The target is coenzyme PQQ synthesis protein D (PqqD) from Microbacterium. Its binding site spans several strands, the loops around them and a neighboring group of helices.

Target sequence: MGHSETQQWRIADAVAWTSNSDGIVALDLESETAHPTALLGTAAFIWDELDANGPIDTEHLLRNIAMAFEVGVDEIRADVIDLLATLRDGGLATTQVSTTVG

The binder is a 79-residue minibinder, starting as: SSKFEKDVVIIYFLLEAGKKTKKEDKVIEYLKNHGLSKDLIDYIENFEPSFSELIDLAEKDDGYVIIDDLSLDKFKKKQ

The two are predicted to dock like this:
């Protein structure tokens, strides 16, 4: 039986965050050098998607964002991937591999 | 002072983050490790700072990271 692997994004386990109508404050509690991060506008929307739908594969996340902003996936792909990488570098988001074990 | 105002705003939002994610003890430990105490906010009744106050203070202190939507916002204008 074969298996399929996809890269999924989620909020990292050790993150504390809170949100209100204006944005999100998040902090990685495992890093001794972490500083609070404020997420505004589209970054806050993407965080809300990770909260609501994570673990979520990259293409599914891109489709959700593109639908919400009424744009094409290809128009936003690079910027969203760059933002996700920034969240990962800050310890706020992480990736996992979805594996079906037979 | 401006340092006191910054400290209480930061403490408020980090404590709220800890409560929402059930990580209060670790947030309190983080605050202590950075020379902050939750007791500062316990003294202030009905303290509910705005998120814009946090952003204004964070922009004056390079110890905070702000991620906004400037690049993604342009996509709505192309359609």
């Amino acid at each position: 039986m074969g298996h399929s692997e996809t890269q999924q994004w989620r909020i990292a386990d050790a993150v504390a965050w809170t949100s209100n109508s204006d944005g999100i404050v998040a902090l990685d509690l495992e890093s001794e050098t972490a500083h609070p991060t404020a997420l505004l506008g589209t970054a806050a929307f993407i965080w809300d998607e990770l909260d609501a739908n994570g673990p979520i594969d990259t293409e599914h996340l891109l489709r959700n964002i593109a639908m919400a902003f009424e744009v094409g996936v290809d128009e936003i792909r690079a910027d969203v991937i760059d933002l996700l990488a920034t969240l990962r570098d800050g310890g706020l988001a992480t990736t996992q591999v979805s594996t079906t074990v037979g | 002072s401006s340092k006191f105002e910054k400290d209480v705003v930061i403490i408020y939002f980090l404590l709220e983050a800890g409560k929402k994610t059930k990580k209060e003890d670790k947030v309190i430990e983080y605050l202590k490790n950075h020379g902050l105490s939750k007791d500062l906010i316990d003294y202030i009744e009905n303290f509910e700072p705005s998120f814009s106050e946090l952003i204004d203070l964070a922009e004056k202190d390079d110890g905070y990271v702000i991620i906004d939507d400037l690049s993604l916002d342009k996509f709505k204008k192309k359609q």

However plausible they seem, the structures and binding effects here are computed, not measured. Each trial alters the reference, the best design so far, and is compared with it. All swaps are in the binder.

What do G18P, K20L, I55T and L72R do together?

Prediction: Computed binding goes down sharply, and no reliable pose emerges. Lys20 had hydrogen bonded to target Ser19, Ile55 had touched target Leu40, and Leu72 target Thr42 and Asp79. Proline may also disrupt the first helix, but no swap can be singled out.

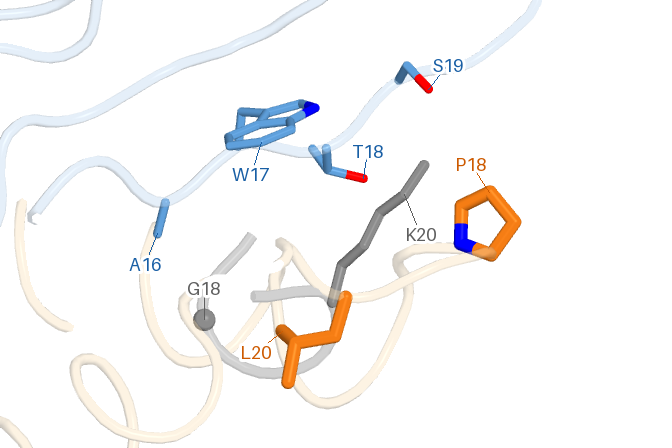
K20L and G18P near target Ala16, Trp17, Thr18 and Ser19, with old side chains gray, new ones orange and target residues blue. These views use one predicted model apiece and draw its polar contacts as dashes; the description keeps to bonds found in a majority of the models.

How do L54V and I67L fare?

Prediction: Predicted binding is weaker. Ile67, in the binder's strand, had formed backbone hydrogen bonds with target Ala38 and Leu40. Leu67 lacks these and rests against target Pro36 and Ala38, while position 54 loses its faint touch on target Val25.

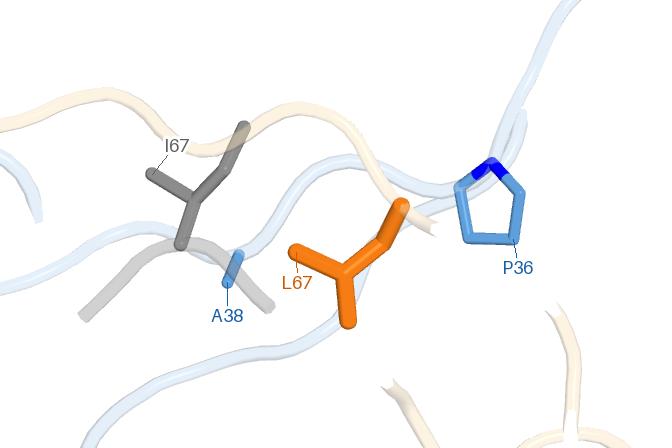
I67L beside target Pro36 and Ala38, with the old binder overlaid on the new pose.

What about K6E, F13W, K74S and F75H?

Prediction: The set is computed to be unfavorable. In the first helix, Trp13 meets target Thr18 instead of Val25. In the last, His75 gives up phenylalanine's contacts around target Val71 and Ile76. Neither Glu6 nor Ser74 engages the target.

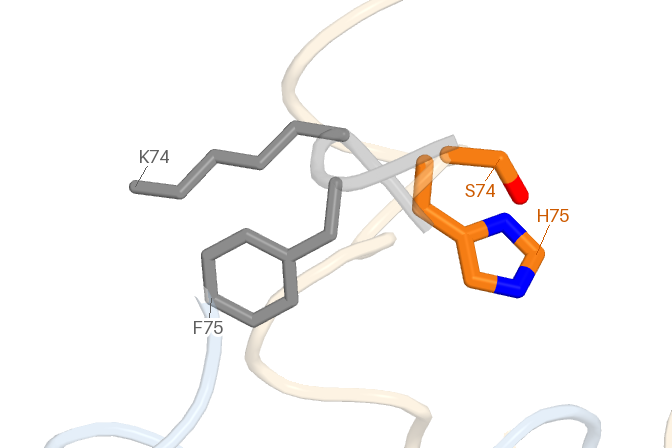
F75H and K74S, with the old binder overlaid on the new pose and no target residue in range.

What comes of K20N with A58M?

Prediction: Computed binding goes up, and this design becomes the reference. Binder Asn20 stays against target Thr18 and trades lysine's hydrogen bond to Ser19 for one to the Trp17 backbone. Met58, in the fourth helix, reaches target Thr37 and Ala38, apparently filling space that alanine left open. Either swap could be responsible.

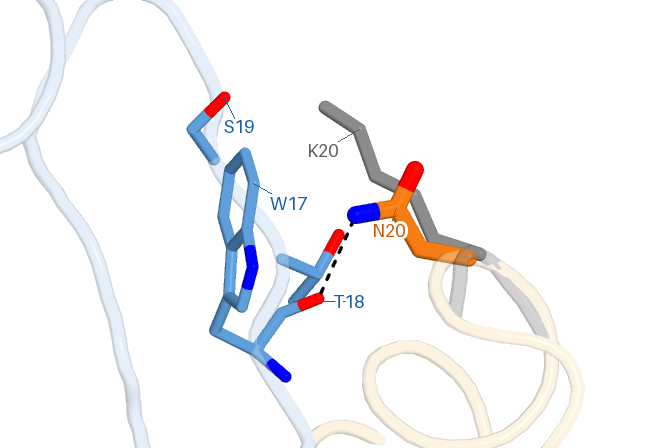
K20N beside target Trp17, Thr18 and Ser19.

How does the last helix take K74L and F75N?

Prediction: The pair is predicted to be neutral, so the reference stands. Lys74's salt bridge to target Asp79 goes, as do the contacts of Phe75. Leu74 takes over target Thr42, Phe69 and Ile76, so one hydrophobic side chain may substitute for the other.

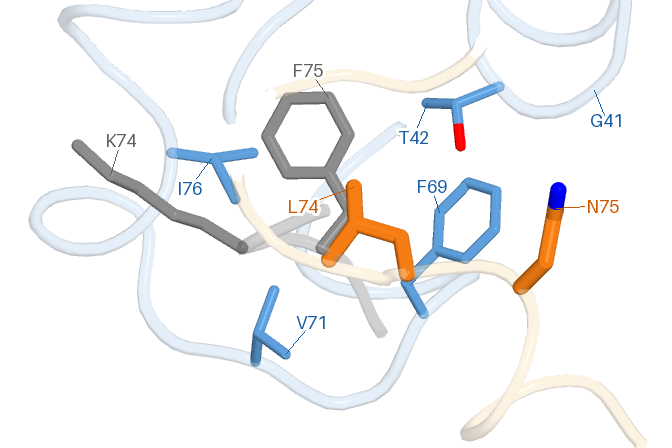
F75N and K74L near target Thr42, Phe69 and Ile76, with the old binder overlaid on the new pose.

And K74L with D73V?

Prediction: This pairing is predicted to be deleterious. Leu74 again trades the salt bridge for the same patch, and Val73 gains target Val71, while binder Lys26 leaves target Leu29. These contacts do not clearly explain the decline.

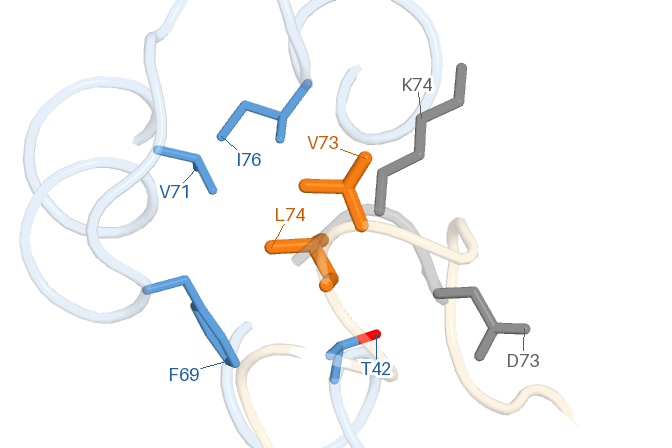
K74L and D73V near target Thr42, Phe69, Val71 and Ile76, with the old binder overlaid on the new pose.

What follows from A17V, T21M, I67F and D69N?

Prediction: Predicted binding is much weaker. Val17 and Met21 keep their predecessors' partners. Phe67 retains the strand pairing but loses target Ala43, and Asn69 lacks aspartate's hydrogen bond to the target Thr42 backbone. Binder Leu-free strand position 65 also loses its backbone bond to target Pro36, suggesting a poorer fit along the strand.

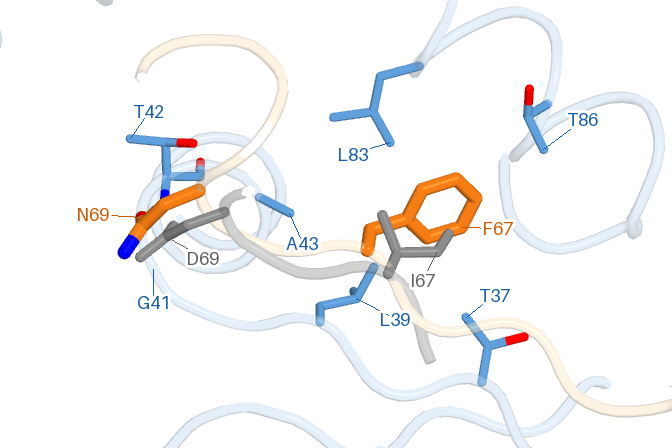
I67F and D69N among target Leu39, Thr42, Ala43 and Leu83.

What is the effect of E16L and A17F?

Prediction: They are predicted to be highly damaging. The pose shifts, both positions lose contact, and binder Asn20 lets go of target Trp17 and Thr18. Ala17 had sat against target Ala16, Trp17 and Thr18, where a ring probably has no room.

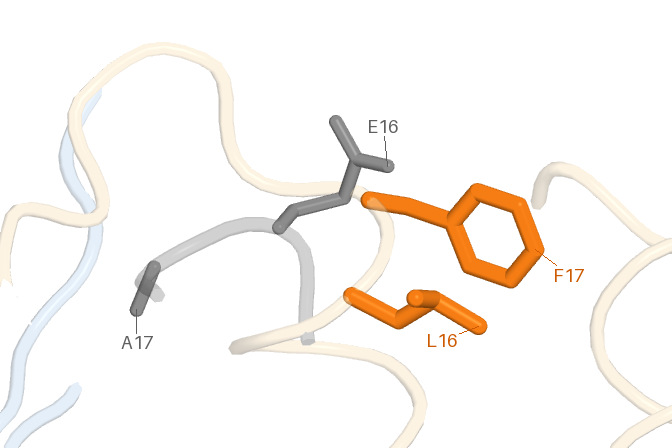
A17F and E16L, with the old binder overlaid on the new pose and no target residue in range.

How does the second helix respond to K23D and Y30S?

Prediction: Computed binding falls steeply, and the pose is uncertain. Lys23 had hydrogen bonded to the backbone of target Asp13 and Val15, which a short, negative aspartate is ill suited to do. Serine also removes the ring that lay against target Leu27.

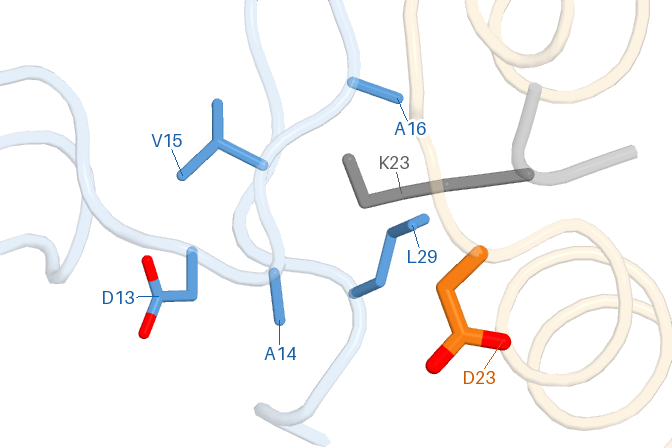
K23D near target Asp13, Ala14, Val15 and Leu29.

What happens with I67L and L72I?

Prediction: These swaps are predicted to be tolerated, leaving the reference in place. Leu67 keeps the backbone bonds this time, and most of its packing, so leucine need not break the strand pairing. Ile72 stays on target Thr42 and exchanges Asp79 for Phe69.

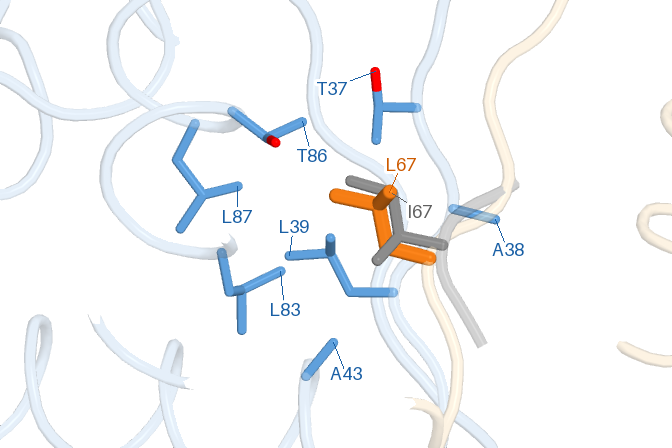
I67L among target Thr37, Leu39, Leu83 and Thr86.

Where do F13Y and K23W lead?

Prediction: They are computed to be very unfavorable, with no trustworthy pose. Tryptophan lacks the flexible, amine-tipped chain with which Lys23 reached the target backbone. Tyr13 also adds a hydroxyl where phenylalanine met nonpolar target Val25, so the cause is unresolved.

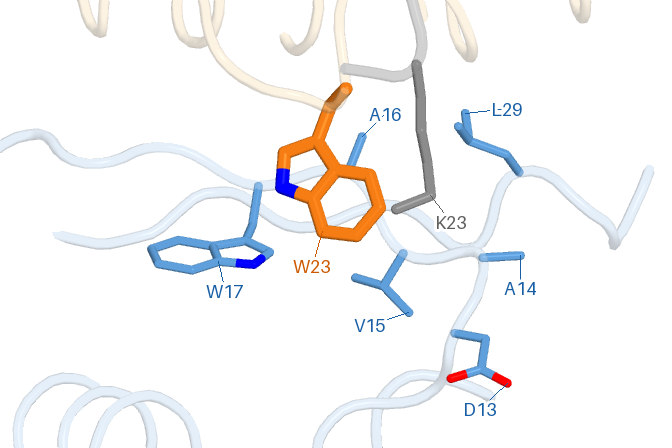
K23W near target Asp13, Val15, Trp17 and Leu29.

What do F51A and K77Q bring?

Prediction: Predicted binding is far weaker. Phe51, in the fourth helix, had covered target Asn20, Asp22, Gly23, Ile24 and Leu40, whereas alanine reaches only Asp22. Since Lys77 merely grazed target Val71, the missing ring is the likelier cause.

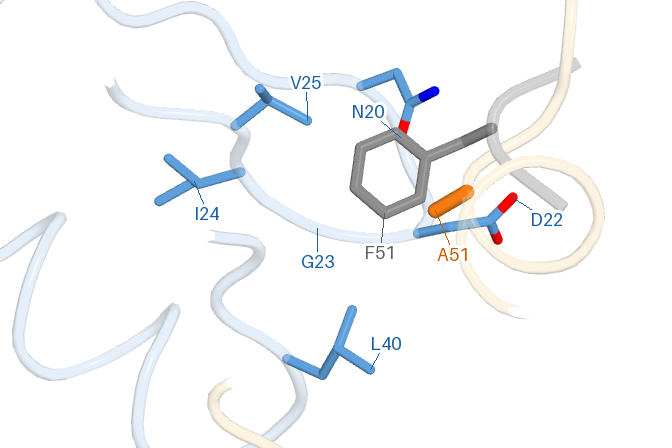
F51A beside target Asn20, Asp22, Gly23, Ile24 and Leu40.

How about K26Y and H34M?

Prediction: Computed binding goes down. Tyr26 lies against target Leu29 as lysine did, gaining no partner. Met34 loses histidine's light touch on target Ala34, and binder Leu14 leaves target Pro36. These small changes offer only a partial explanation.

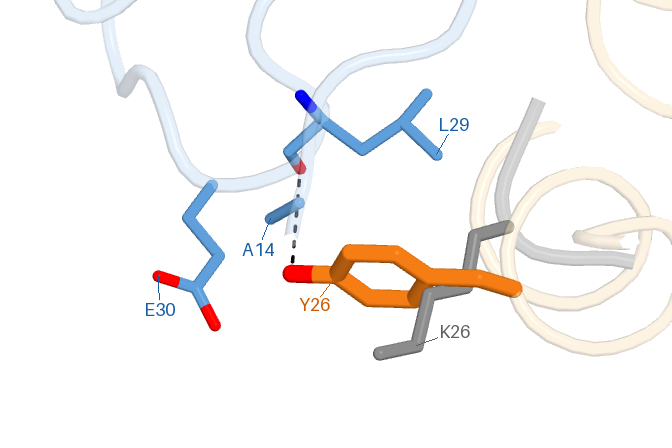
K26Y near target Ala14, Leu29 and Glu30.

What results from F75E and K77E?

Prediction: Predicted binding is about the same, and the reference stays. Neither glutamate holds the target, although Phe75 had touched target Thr42, Phe69, Ile76 and Val80. That ring therefore seems dispensable here.

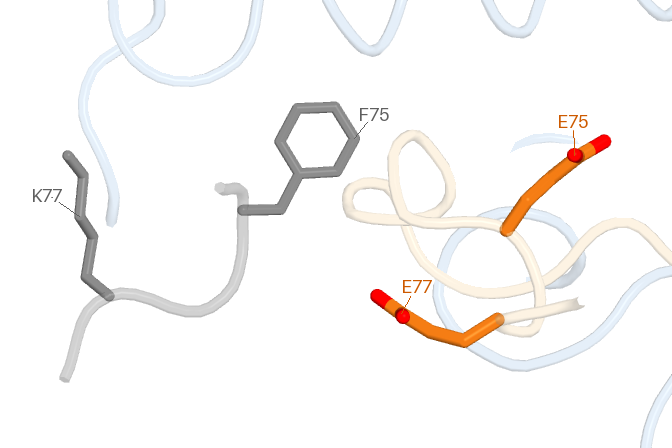
F75E and K77E, with the old binder overlaid on the new pose and no target residue in range.

What do E59K, Y64D, V65L and K74L produce?

Prediction: The set is predicted to be beneficial and becomes the reference. Asp64, just before the strand, hydrogen bonds to target His35, a suitable partner for a carboxylate, where tyrosine had leaned on Pro36. Leu65 preserves the strand pairing, Leu74 trades its salt bridge for target Val71, and Lys59 makes no lasting contact. The new hydrogen bond may help, but its effect is not isolated.

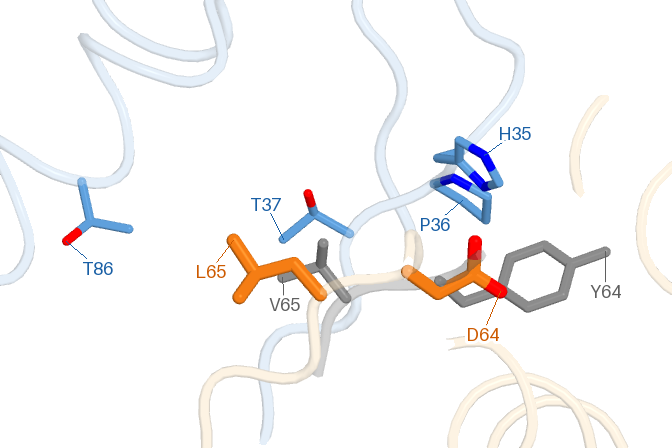
V65L and Y64D near target His35, Pro36, Thr37 and Thr86.

How do F51Y, M58L, S71P and F75I compare?

Prediction: They are computed to be unfavorable. Tyr51 keeps phenylalanine's partners, but Leu58 only brushes target Ala38, where methionine spanned Pro36 to Ala38. Ile75 loses target Phe69, and Pro71 sits clear of the target. Reduced reach at position 58 is one possible cause.

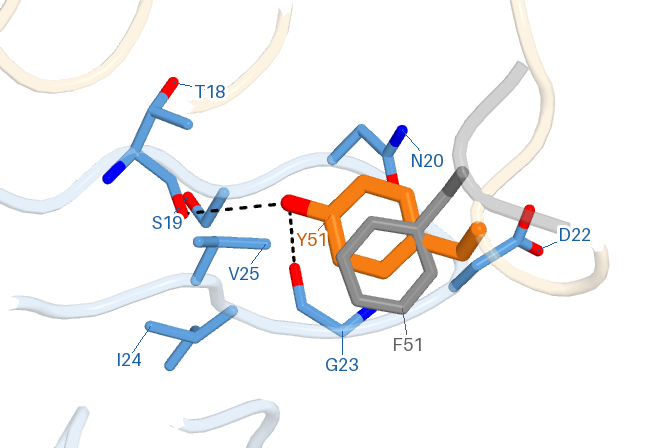
F51Y beside target Asn20, Asp22, Gly23, Ile24 and Val25.

What changes with F51L and F75N?

Prediction: Predicted binding is weaker. Leu51 gains a backbone hydrogen bond to target Asp22 but loses Asn20, Ile24 and Val25. Asn75 only skims target Phe69. Because F75N was tolerated in an earlier pairing, the smaller side chain at 51 is the likelier cause.

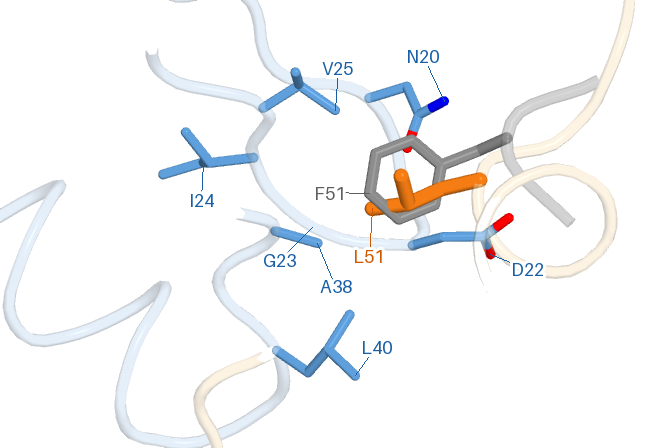
F51L near target Asn20, Asp22, Ile24, Val25 and Leu40.

The best design carries K20N, A58M, E59K, Y64D, V65L and K74L. It has a confidently modelled interface and stronger predicted binding than the start.

Final sequence: SSKFEKDVVIIYFLLEAGKNTKKEDKVIEYLKNHGLSKDLIDYIENFEPSFSELIDLMKKDDGDLIIDDLSLDLFKKKQ

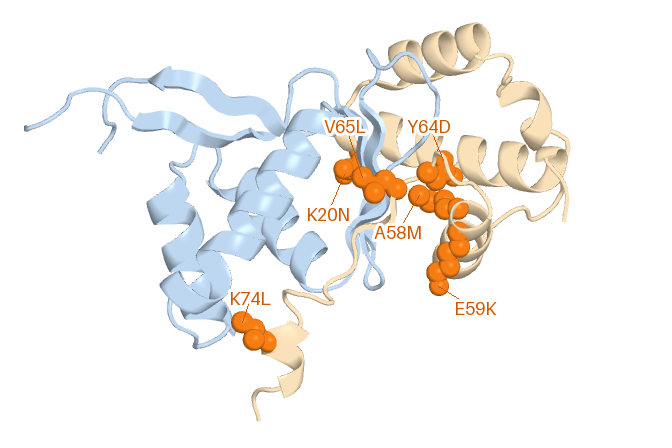
The final complex, with the target pale blue, the binder pale orange and the changed side chains as orange spheres.

What does this target want from a binder?

The predictions favor a binder strand whose positions 65 and 67 pair with the backbone of target Pro36, Ala38 and Leu40. Isoleucine suits 67, with leucine sometimes tolerated, and flanking aspartates at 64 and 69 hydrogen bond to target His35 and Thr42. They also favor phenylalanine at 51 over the target's Asn20 to Val25 stretch, and methionine at 58 reaching target Thr37 and Ala38.

Along target Asp13 to Thr18, the favored binder has a small alanine at 17, asparagine at 20 and lysine at 23, the latter two bonding to backbone. Binder Phe13 and Tyr30 cover target Val25 and Leu27. Positions 74 and 75 appear more forgiving.

Since every trial combines swaps, single-position lessons remain inferences. The predictions argue against bulk at 17, replacing Lys23, shrinking Phe51 and disturbing the strand pairing.